# Swapping residues in a nanobody against a PadR family regulator

The target was a PadR family transcriptional regulator from Eubacteriales, possibly a single domain of it.

Target sequence: MANRSNFYKLEMLILSILKKEDCYGYQITKSIKERSKGVISVGDGTMYNILYKMMDEGFVSSYDKIVGRKVRVYYHLEESGRKYLDEL

The site combined a helical surface bearing tyrosines and an aspartate with neighbouring strands and the loop between them. The binder was a nanobody (VHH) of 121 residues.

Starting design: QVQLVESGGGLVQPGGSLRLSCAASGFTFRHHSMNWVRQPPGKGLEWVSGINTGGTIKTYADSVEGRFTIIRDNDKKMVYLQMTSLKTEDTAVYYCARYNPFSEDATLGHEGQGTQVTVSS

A model of the two together, with the target as the first chain:
């Protein structure tokens, strides 16, 4: 029960973060900590499971960005995810 | 085991066309953005094109924009690169590539053997 409530809150936070701009994984984790004033701390595994769930649902996609020799995976809010966020 | 198997390369004259294919296995394909990278003779790897997991965002290096089209098929676990108006500068070994979404330190690279494209008159 508590885990479901936390996942729903995390889904809403991630979608809200991505509504403002595309982000890579570290930016999402940092924004969750900032918006929750440190109350919500998300491990990488949990965050990526939520992102994969939302990708399977078509709410979020990812793409790669090349910065010098570094590759960063960015996440993008799809239109169906924006509509879902409006219902939360 | 993760496998990316490239095919469809060959010898073609300038102005010609080729379609490259990449067959993926050993990972959840729909969860990964996909890319084409190439290695010209005697040079390092160069990013060519990328496509997001949903296929709604496609990106291209300036040198190929307008000439190349990236396509993915999540059901068949395939990525394609449709190349047109080929130039001698496009001569390279072409690789499809994916990168670990959990790492911020990933560097440009590839996993497969690649497919040779040679553009020569």

Residues are numbered sequentially along each chain, without an antibody scheme, and every swap was in the binder. All structures and binding outcomes here were computed, and none was checked by experiment.

## Round 1: Y99→L and F102→Y

The predicted outcome for Y99→L with F102→Y, against the starting design, was a loss. Binder Y99 had rested on target V71, and binder F102 on target Y48. With a smaller side chain at 99 and an added hydroxyl at 102, the nanobody could not be placed reliably. Neither swap could be blamed alone, and both were dropped.

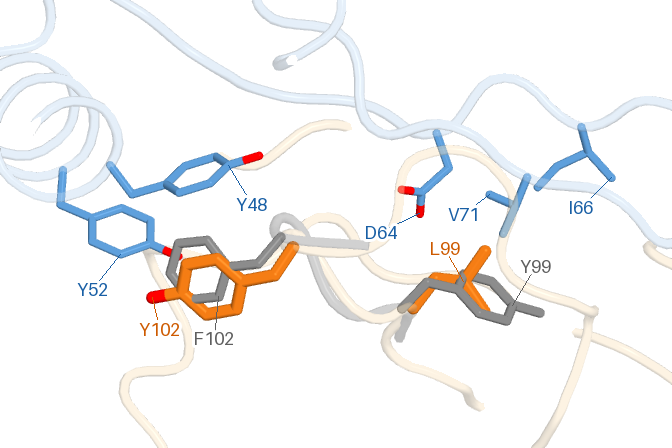
Y99→L and F102→Y near target Y48, Y52 and V71, with old side chains gray, new ones orange and target residues blue. Each close-up shows one of several predicted models, with close polar atoms joined by dashes; some don't hold up in repeat predictions, and the text doesn't count them.

## Round 2: F102→R and E104→P

Modelling suggested that F102→R with E104→P enhanced recognition of the target. Arginine lay against target Y48 as phenylalanine had. Binder E104 had contacted target Y24 and Y26, hydrogen bonding to the latter's backbone, whereas P104 bonded through its own backbone to target R72. Proline may have stiffened the loop usefully, though its effect was not isolated. Both swaps were kept.

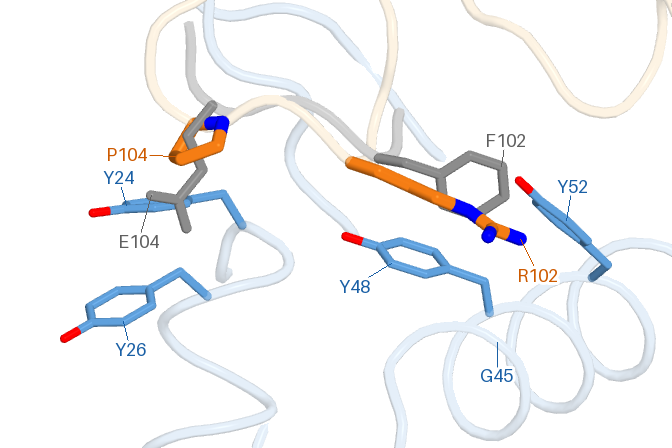
F102→R and E104→P with target Y24, Y26, Y48 and Y52.

## Round 3: N52→F

When N52→F was introduced, the computed verdict was severe impairment. Binder N52 had sat against target Y63, and the variant had no dependable binding pose. Although phenylalanine can stack with tyrosine, there was probably too little room here for a ring. Asparagine stayed.

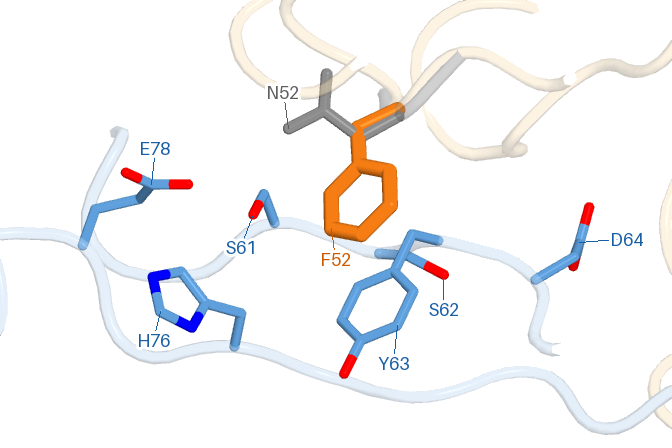
N52→F laid onto the earlier design's pose, near target S61, S62 and Y63.

## Round 4: R102→G and S103→V

R102→G with S103→V, compared with the best design so far, produced roughly equivalent predicted binding. Glycine gave up most of the contact with target Y48, while binder position 103 only grazed target V71 either way. New packing of binder P101 on target Y48 and a salt bridge from binder D105 to target R72 may have compensated. The pair was not adopted.

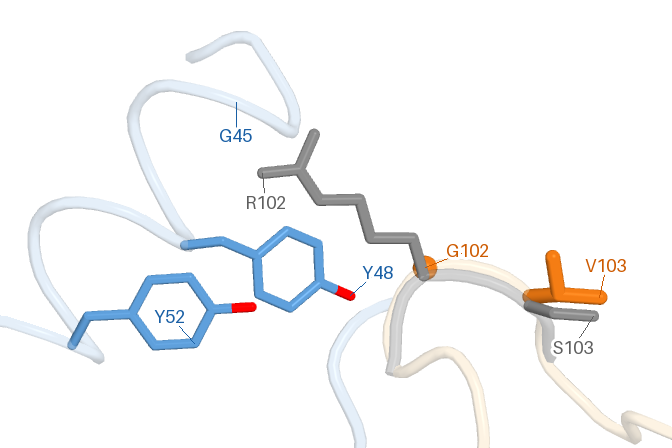
R102→G and S103→V with target G45, Y48 and Y52.

## Round 5: N100→D and T107→V

It seemed that N100→D with T107→V left predicted affinity higher. Binder position 100 remained at the fringe of target V73. Binder T107 had only brushed target R69, K70 and V71, but valine settled against R69. A methyl in place of the hydroxyl may suit that arginine's aliphatic stem, although the aspartate could also have contributed. Both swaps were carried forward.

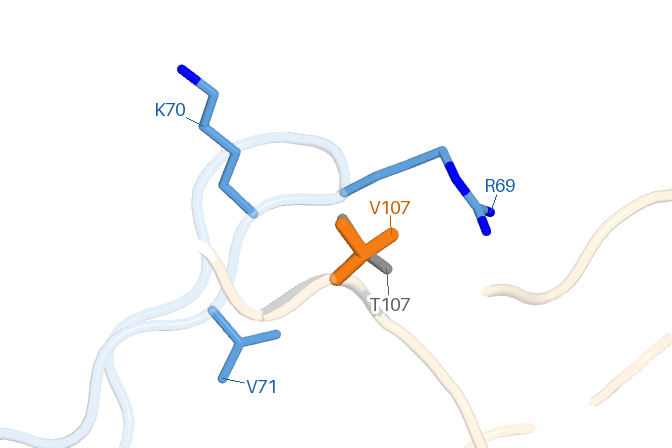
T107→V beside target R69, K70 and V71.

## Round 6: T53→A

For T53→A, the modelled consequence was much weaker binding. Binder T53 had packed against target S62, paired with it backbone to backbone, and hydrogen bonded to its backbone through the side chain. Alanine kept only a glancing contact, suggesting that threonine's side chain also held the backbone pairing in place. The swap was discarded.

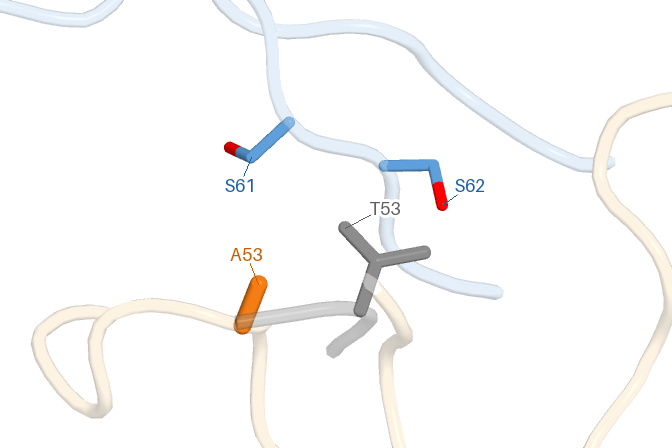
T53→A beside target S61 and S62.

## Round 7: D100→W

The predicted result for D100→W, relative to the best design so far, was a loss. Aspartate had made little contact with target V73, and the much larger tryptophan merely skimmed target Y52 and V73. These marginal contacts did not explain the decline. Binder D100 was retained.

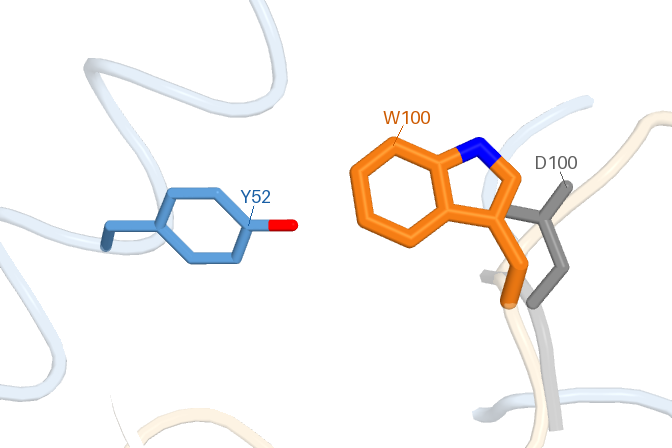
D100→W near target Y52.

## Round 8: T53→V and A106→D

Modelling suggested that T53→V with A106→D greatly hindered recognition, and no trustworthy pose emerged. Valine has threonine's shape but lacks the hydroxyl that bonded to target S62. Binder A106 had paired backbones with target V71 and nestled against it, a hydrophobic spot probably ill suited to a charge. Either change could have been responsible, and neither was kept.

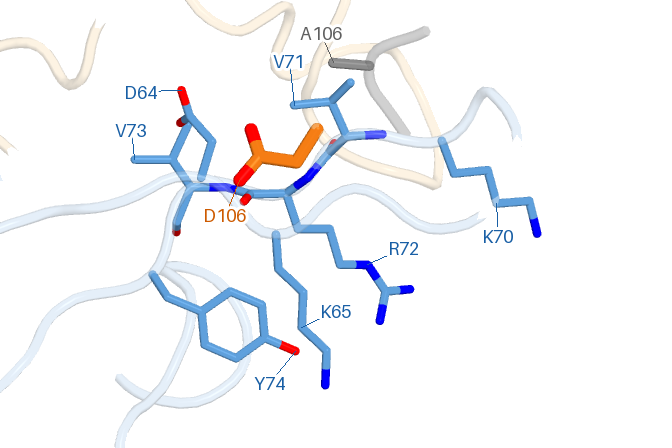
A106→D laid onto the earlier design's pose, near target K70, V71, R72 and V73.

## Round 9: Y99→Q and A106→L

With Y99→Q and A106→L introduced, the computed verdict was severe impairment. Glutamine still reached target V71 and added contact with target D64. Leucine preserved the backbone bond to V71 but lost alanine's packing there. Nearby, binder L108 lost both its backbone pairing and its packing with target R69, suggesting a displaced loop. Gains at target Y52, S61 and Y63 did not make up the difference, and the pair was dropped.

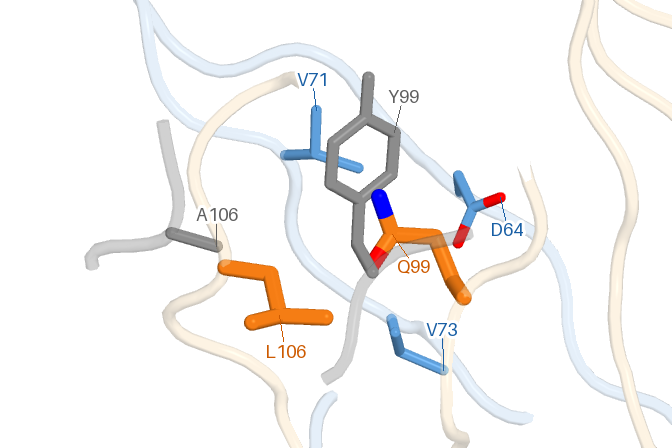
Y99→Q and A106→L with target D64, V71 and V73.

## Round 10: R102→L

R102→L, compared with the best design so far, produced looser predicted binding. Arginine had leaned on target Y48 alone, while leucine also reached target G25, D44 and M47, and neighbouring binder residues gained contacts too. However, binder P101 lost its backbone hydrogen bond to target Y48. The hydrophobic side chain may have drawn the loop into a less favorable position despite touching more surface. Arginine stayed.

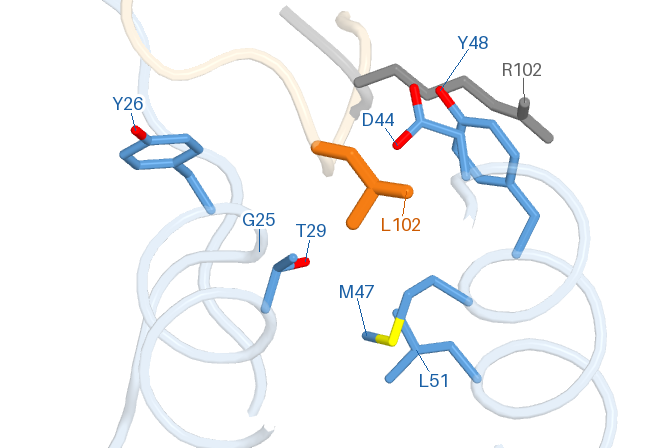
R102→L among target G25, D44, M47 and Y48.

## Round 11: P101→K and V107→T

It appeared that P101→K with V107→T left predicted affinity far lower. Binder P101 had fitted against target Y48 and V73, with a backbone hydrogen bond to Y48, whereas lysine only brushed V73. Returning to threonine at 107 also gave up the packing on target R69. The loop thus lost its hold in two places, and both swaps were rejected.

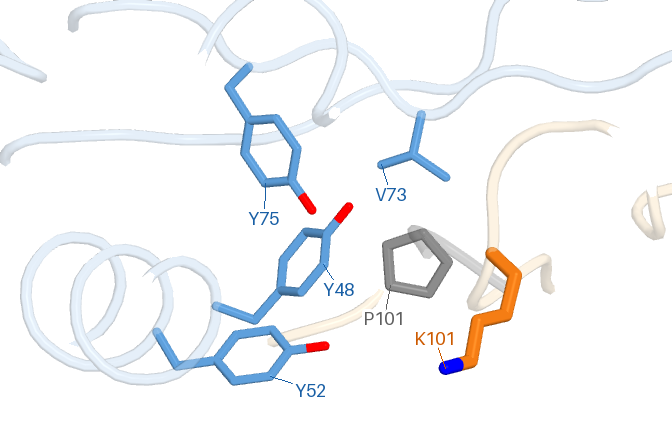
P101→K with target Y48, Y52, V73 and Y75.

## Round 12: H31→Y and T53→S

For H31→Y with T53→S, the modelled consequence was weaker binding. Tyrosine preserved histidine's contacts with target Y52, M55 and D56 and added a backbone hydrogen bond to target S62. Serine kept threonine's hydrogen bonds to S62 but lost its packing. The missing methyl may have mattered, though the larger ring at 31 could also have carried a cost. Neither swap was kept.

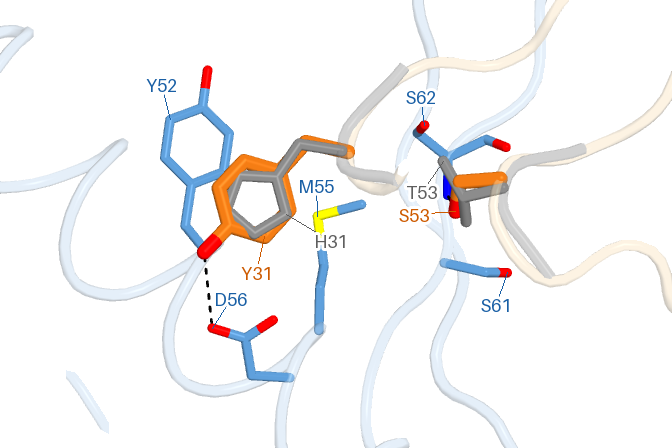
H31→Y and T53→S with target Y52, M55, D56 and S62.

## Round 13: D105→Y and A106→G

The predicted outcome for D105→Y with A106→G, against the best design so far, was a loss. Binder D105 had lightly touched target R72, and tyrosine found no stable partner. Glycine maintained the backbone pairing with target V71 but had no methyl to pack there, and may have loosened the loop. The pair was dropped despite new contacts with target S61, Y63 and E78.

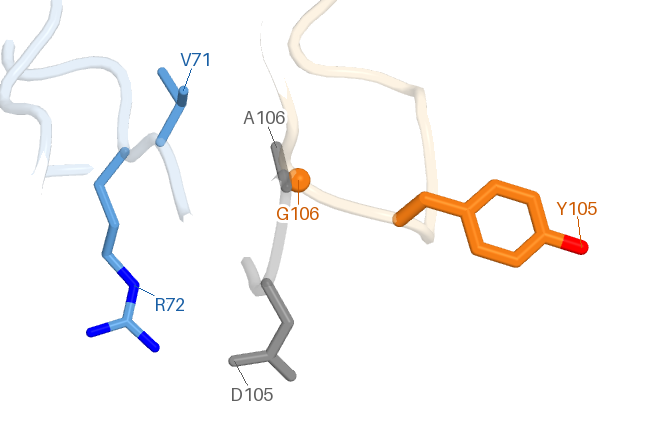
D105→Y and A106→G beside target V71 and R72.

## Round 14: T53→F and D100→G

Modelling suggested that T53→F with D100→G strongly hindered recognition, leaving the nanobody's placement uncertain. Phenylalanine put a bulky ring where threonine had hydrogen bonded to target S62. Binder D100 had scarcely met target V73, so position 53 was the likelier cause, in line with round 6, but added flexibility from glycine could not be excluded. Both were discarded.

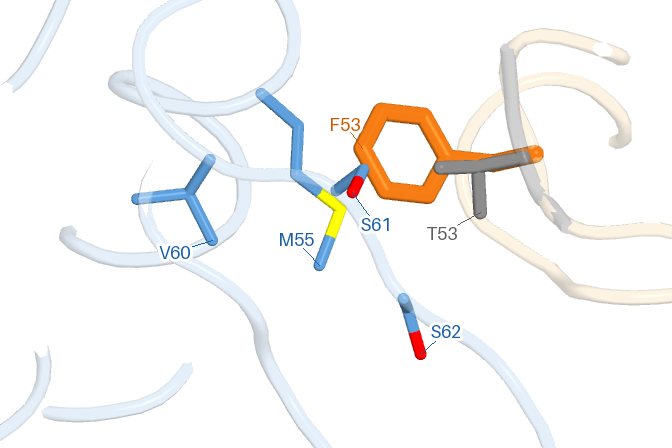
T53→F laid onto the earlier design's pose, near target M55, V60, S61 and S62.

## Round 15: P101→Q and V107→T

When P101→Q and V107→T were introduced, the computed verdict was impairment. Glutamine retained proline's contacts with target Y48 and V73 and added packing and a hydrogen bond with target Y52. Threonine again made only faint contact with target R69. Losing that packing, or proline's rigidity, may have outweighed the additions. The best design so far was unchanged.

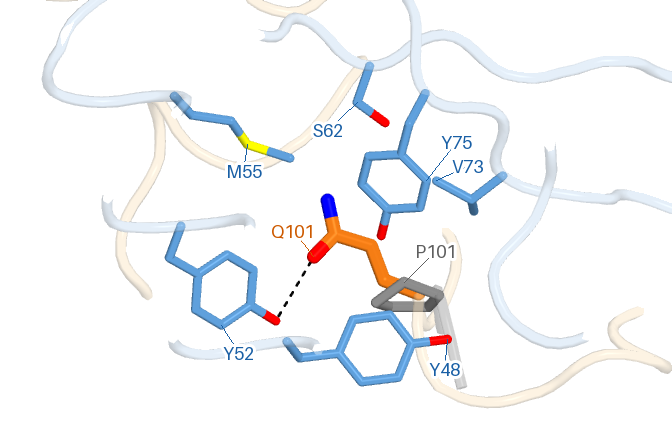
P101→Q with target Y48, Y52, V73 and Y75.

## Round 16: P101→K and R102→F

P101→K with R102→F, compared with the best design so far, produced much looser predicted binding. Lysine lay along target Y48, Y52 and V73, and phenylalanine against target D44, M47 and Y48. As in round 10, broader packing came with the loss of the backbone bond from binder position 101 to target Y48, possibly reflecting an altered loop shape. Neither swap was adopted.

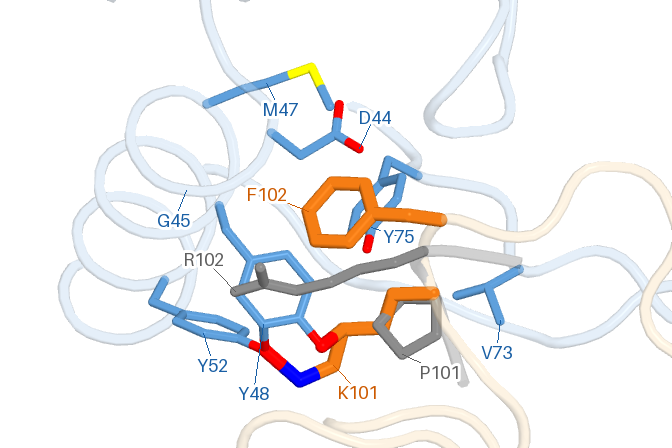
P101→K and R102→F with target D44, M47, Y48, Y52 and V73.

## Round 17: S33→A

It seemed that S33→A left predicted affinity higher. Alanine stayed against target Y63 while giving up serine's hydrogen bond to target D64, so the contacts alone did not explain the gain. Burying a hydroxyl costs its interactions with water, and perhaps this bond had not repaid that cost, especially as binder N35 also bonded to target D64. The swap was kept.

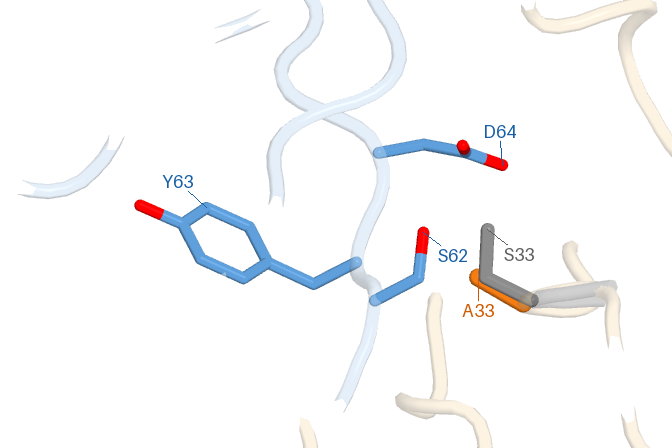
S33→A beside target S62, Y63 and D64.

## Round 18: N35→F and A106→V

For N35→F with A106→V, the modelled consequence was much weaker binding, with no reliable pose. Phenylalanine could not replace the hydrogen bond from binder N35 to target D64, and branched valine may have crowded the backbone pairing with target V71. Their effects were not separated, and both were dropped.

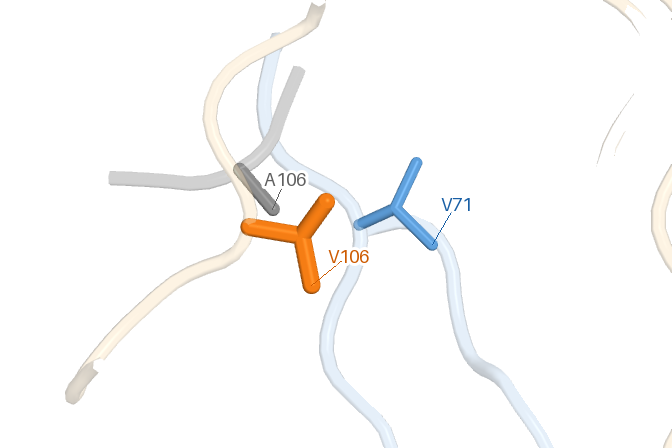
A106→V beside target V71.

## The best design and what the target favored

The best design overall came from round 17 and carried S33→A, N100→D, F102→R, E104→P and T107→V. Its predicted binding was far better than the starting design's, and its interface was modelled with confidence.

Final design: QVQLVESGGGLVQPGGSLRLSCAASGFTFRHHAMNWVRQPPGKGLEWVSGINTGGTIKTYADSVEGRFTIIRDNDKKMVYLQMTSLKTEDTAVYYCARYDPRSPDAVLGHEGQGTQVTVSS

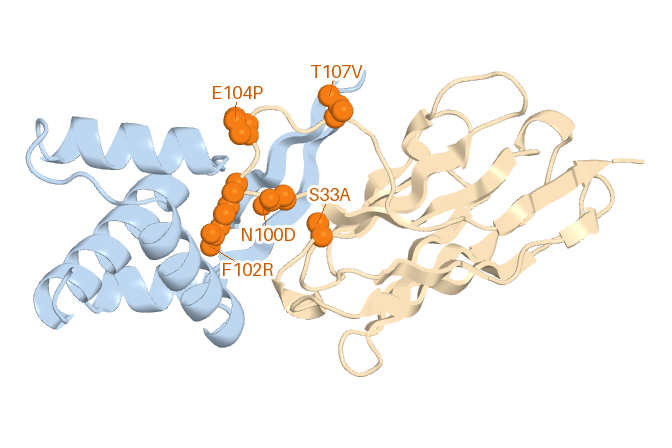
The whole final complex, with the target pale blue, the binder pale orange and side chains that differ from the start as orange spheres.

The predictions favored a binder that paired backbones with the target: binder T53 with target S62, binder A106 with target V71, and binder L108 with target R69. Threonine, offering both hydroxyl and methyl, did best at 53. Alanine did best at 106, although its replacements always came with another swap. Around target Y63 and D64, compact binder residues were preferred: alanine at 33 and asparagine at 35 and 52.

On the helical surface, the favored design set binder P101 and R102 against target Y48, with the proline's backbone bond intact. Arginine appeared less essential, since glycine was tolerated in one pair. Binder Y99 covered target V71, while binder D100, P104 and V107 arrived in beneficial pairs. Binder R30 and H31 engaged target D56, and binder W47 met target I66, though positions 30 and 47 were never varied.

The predictions argued against aromatic bulk at binder positions 52 and 100, trimming 53 to alanine, and leucine at 102. Paired swaps also cautioned, less directly, against rings at 35 or 53 and against replacing Y99, P101 or A106. Overall, they favored preserving backbone hydrogen bonds and a close fit over reaching more surface with larger side chains.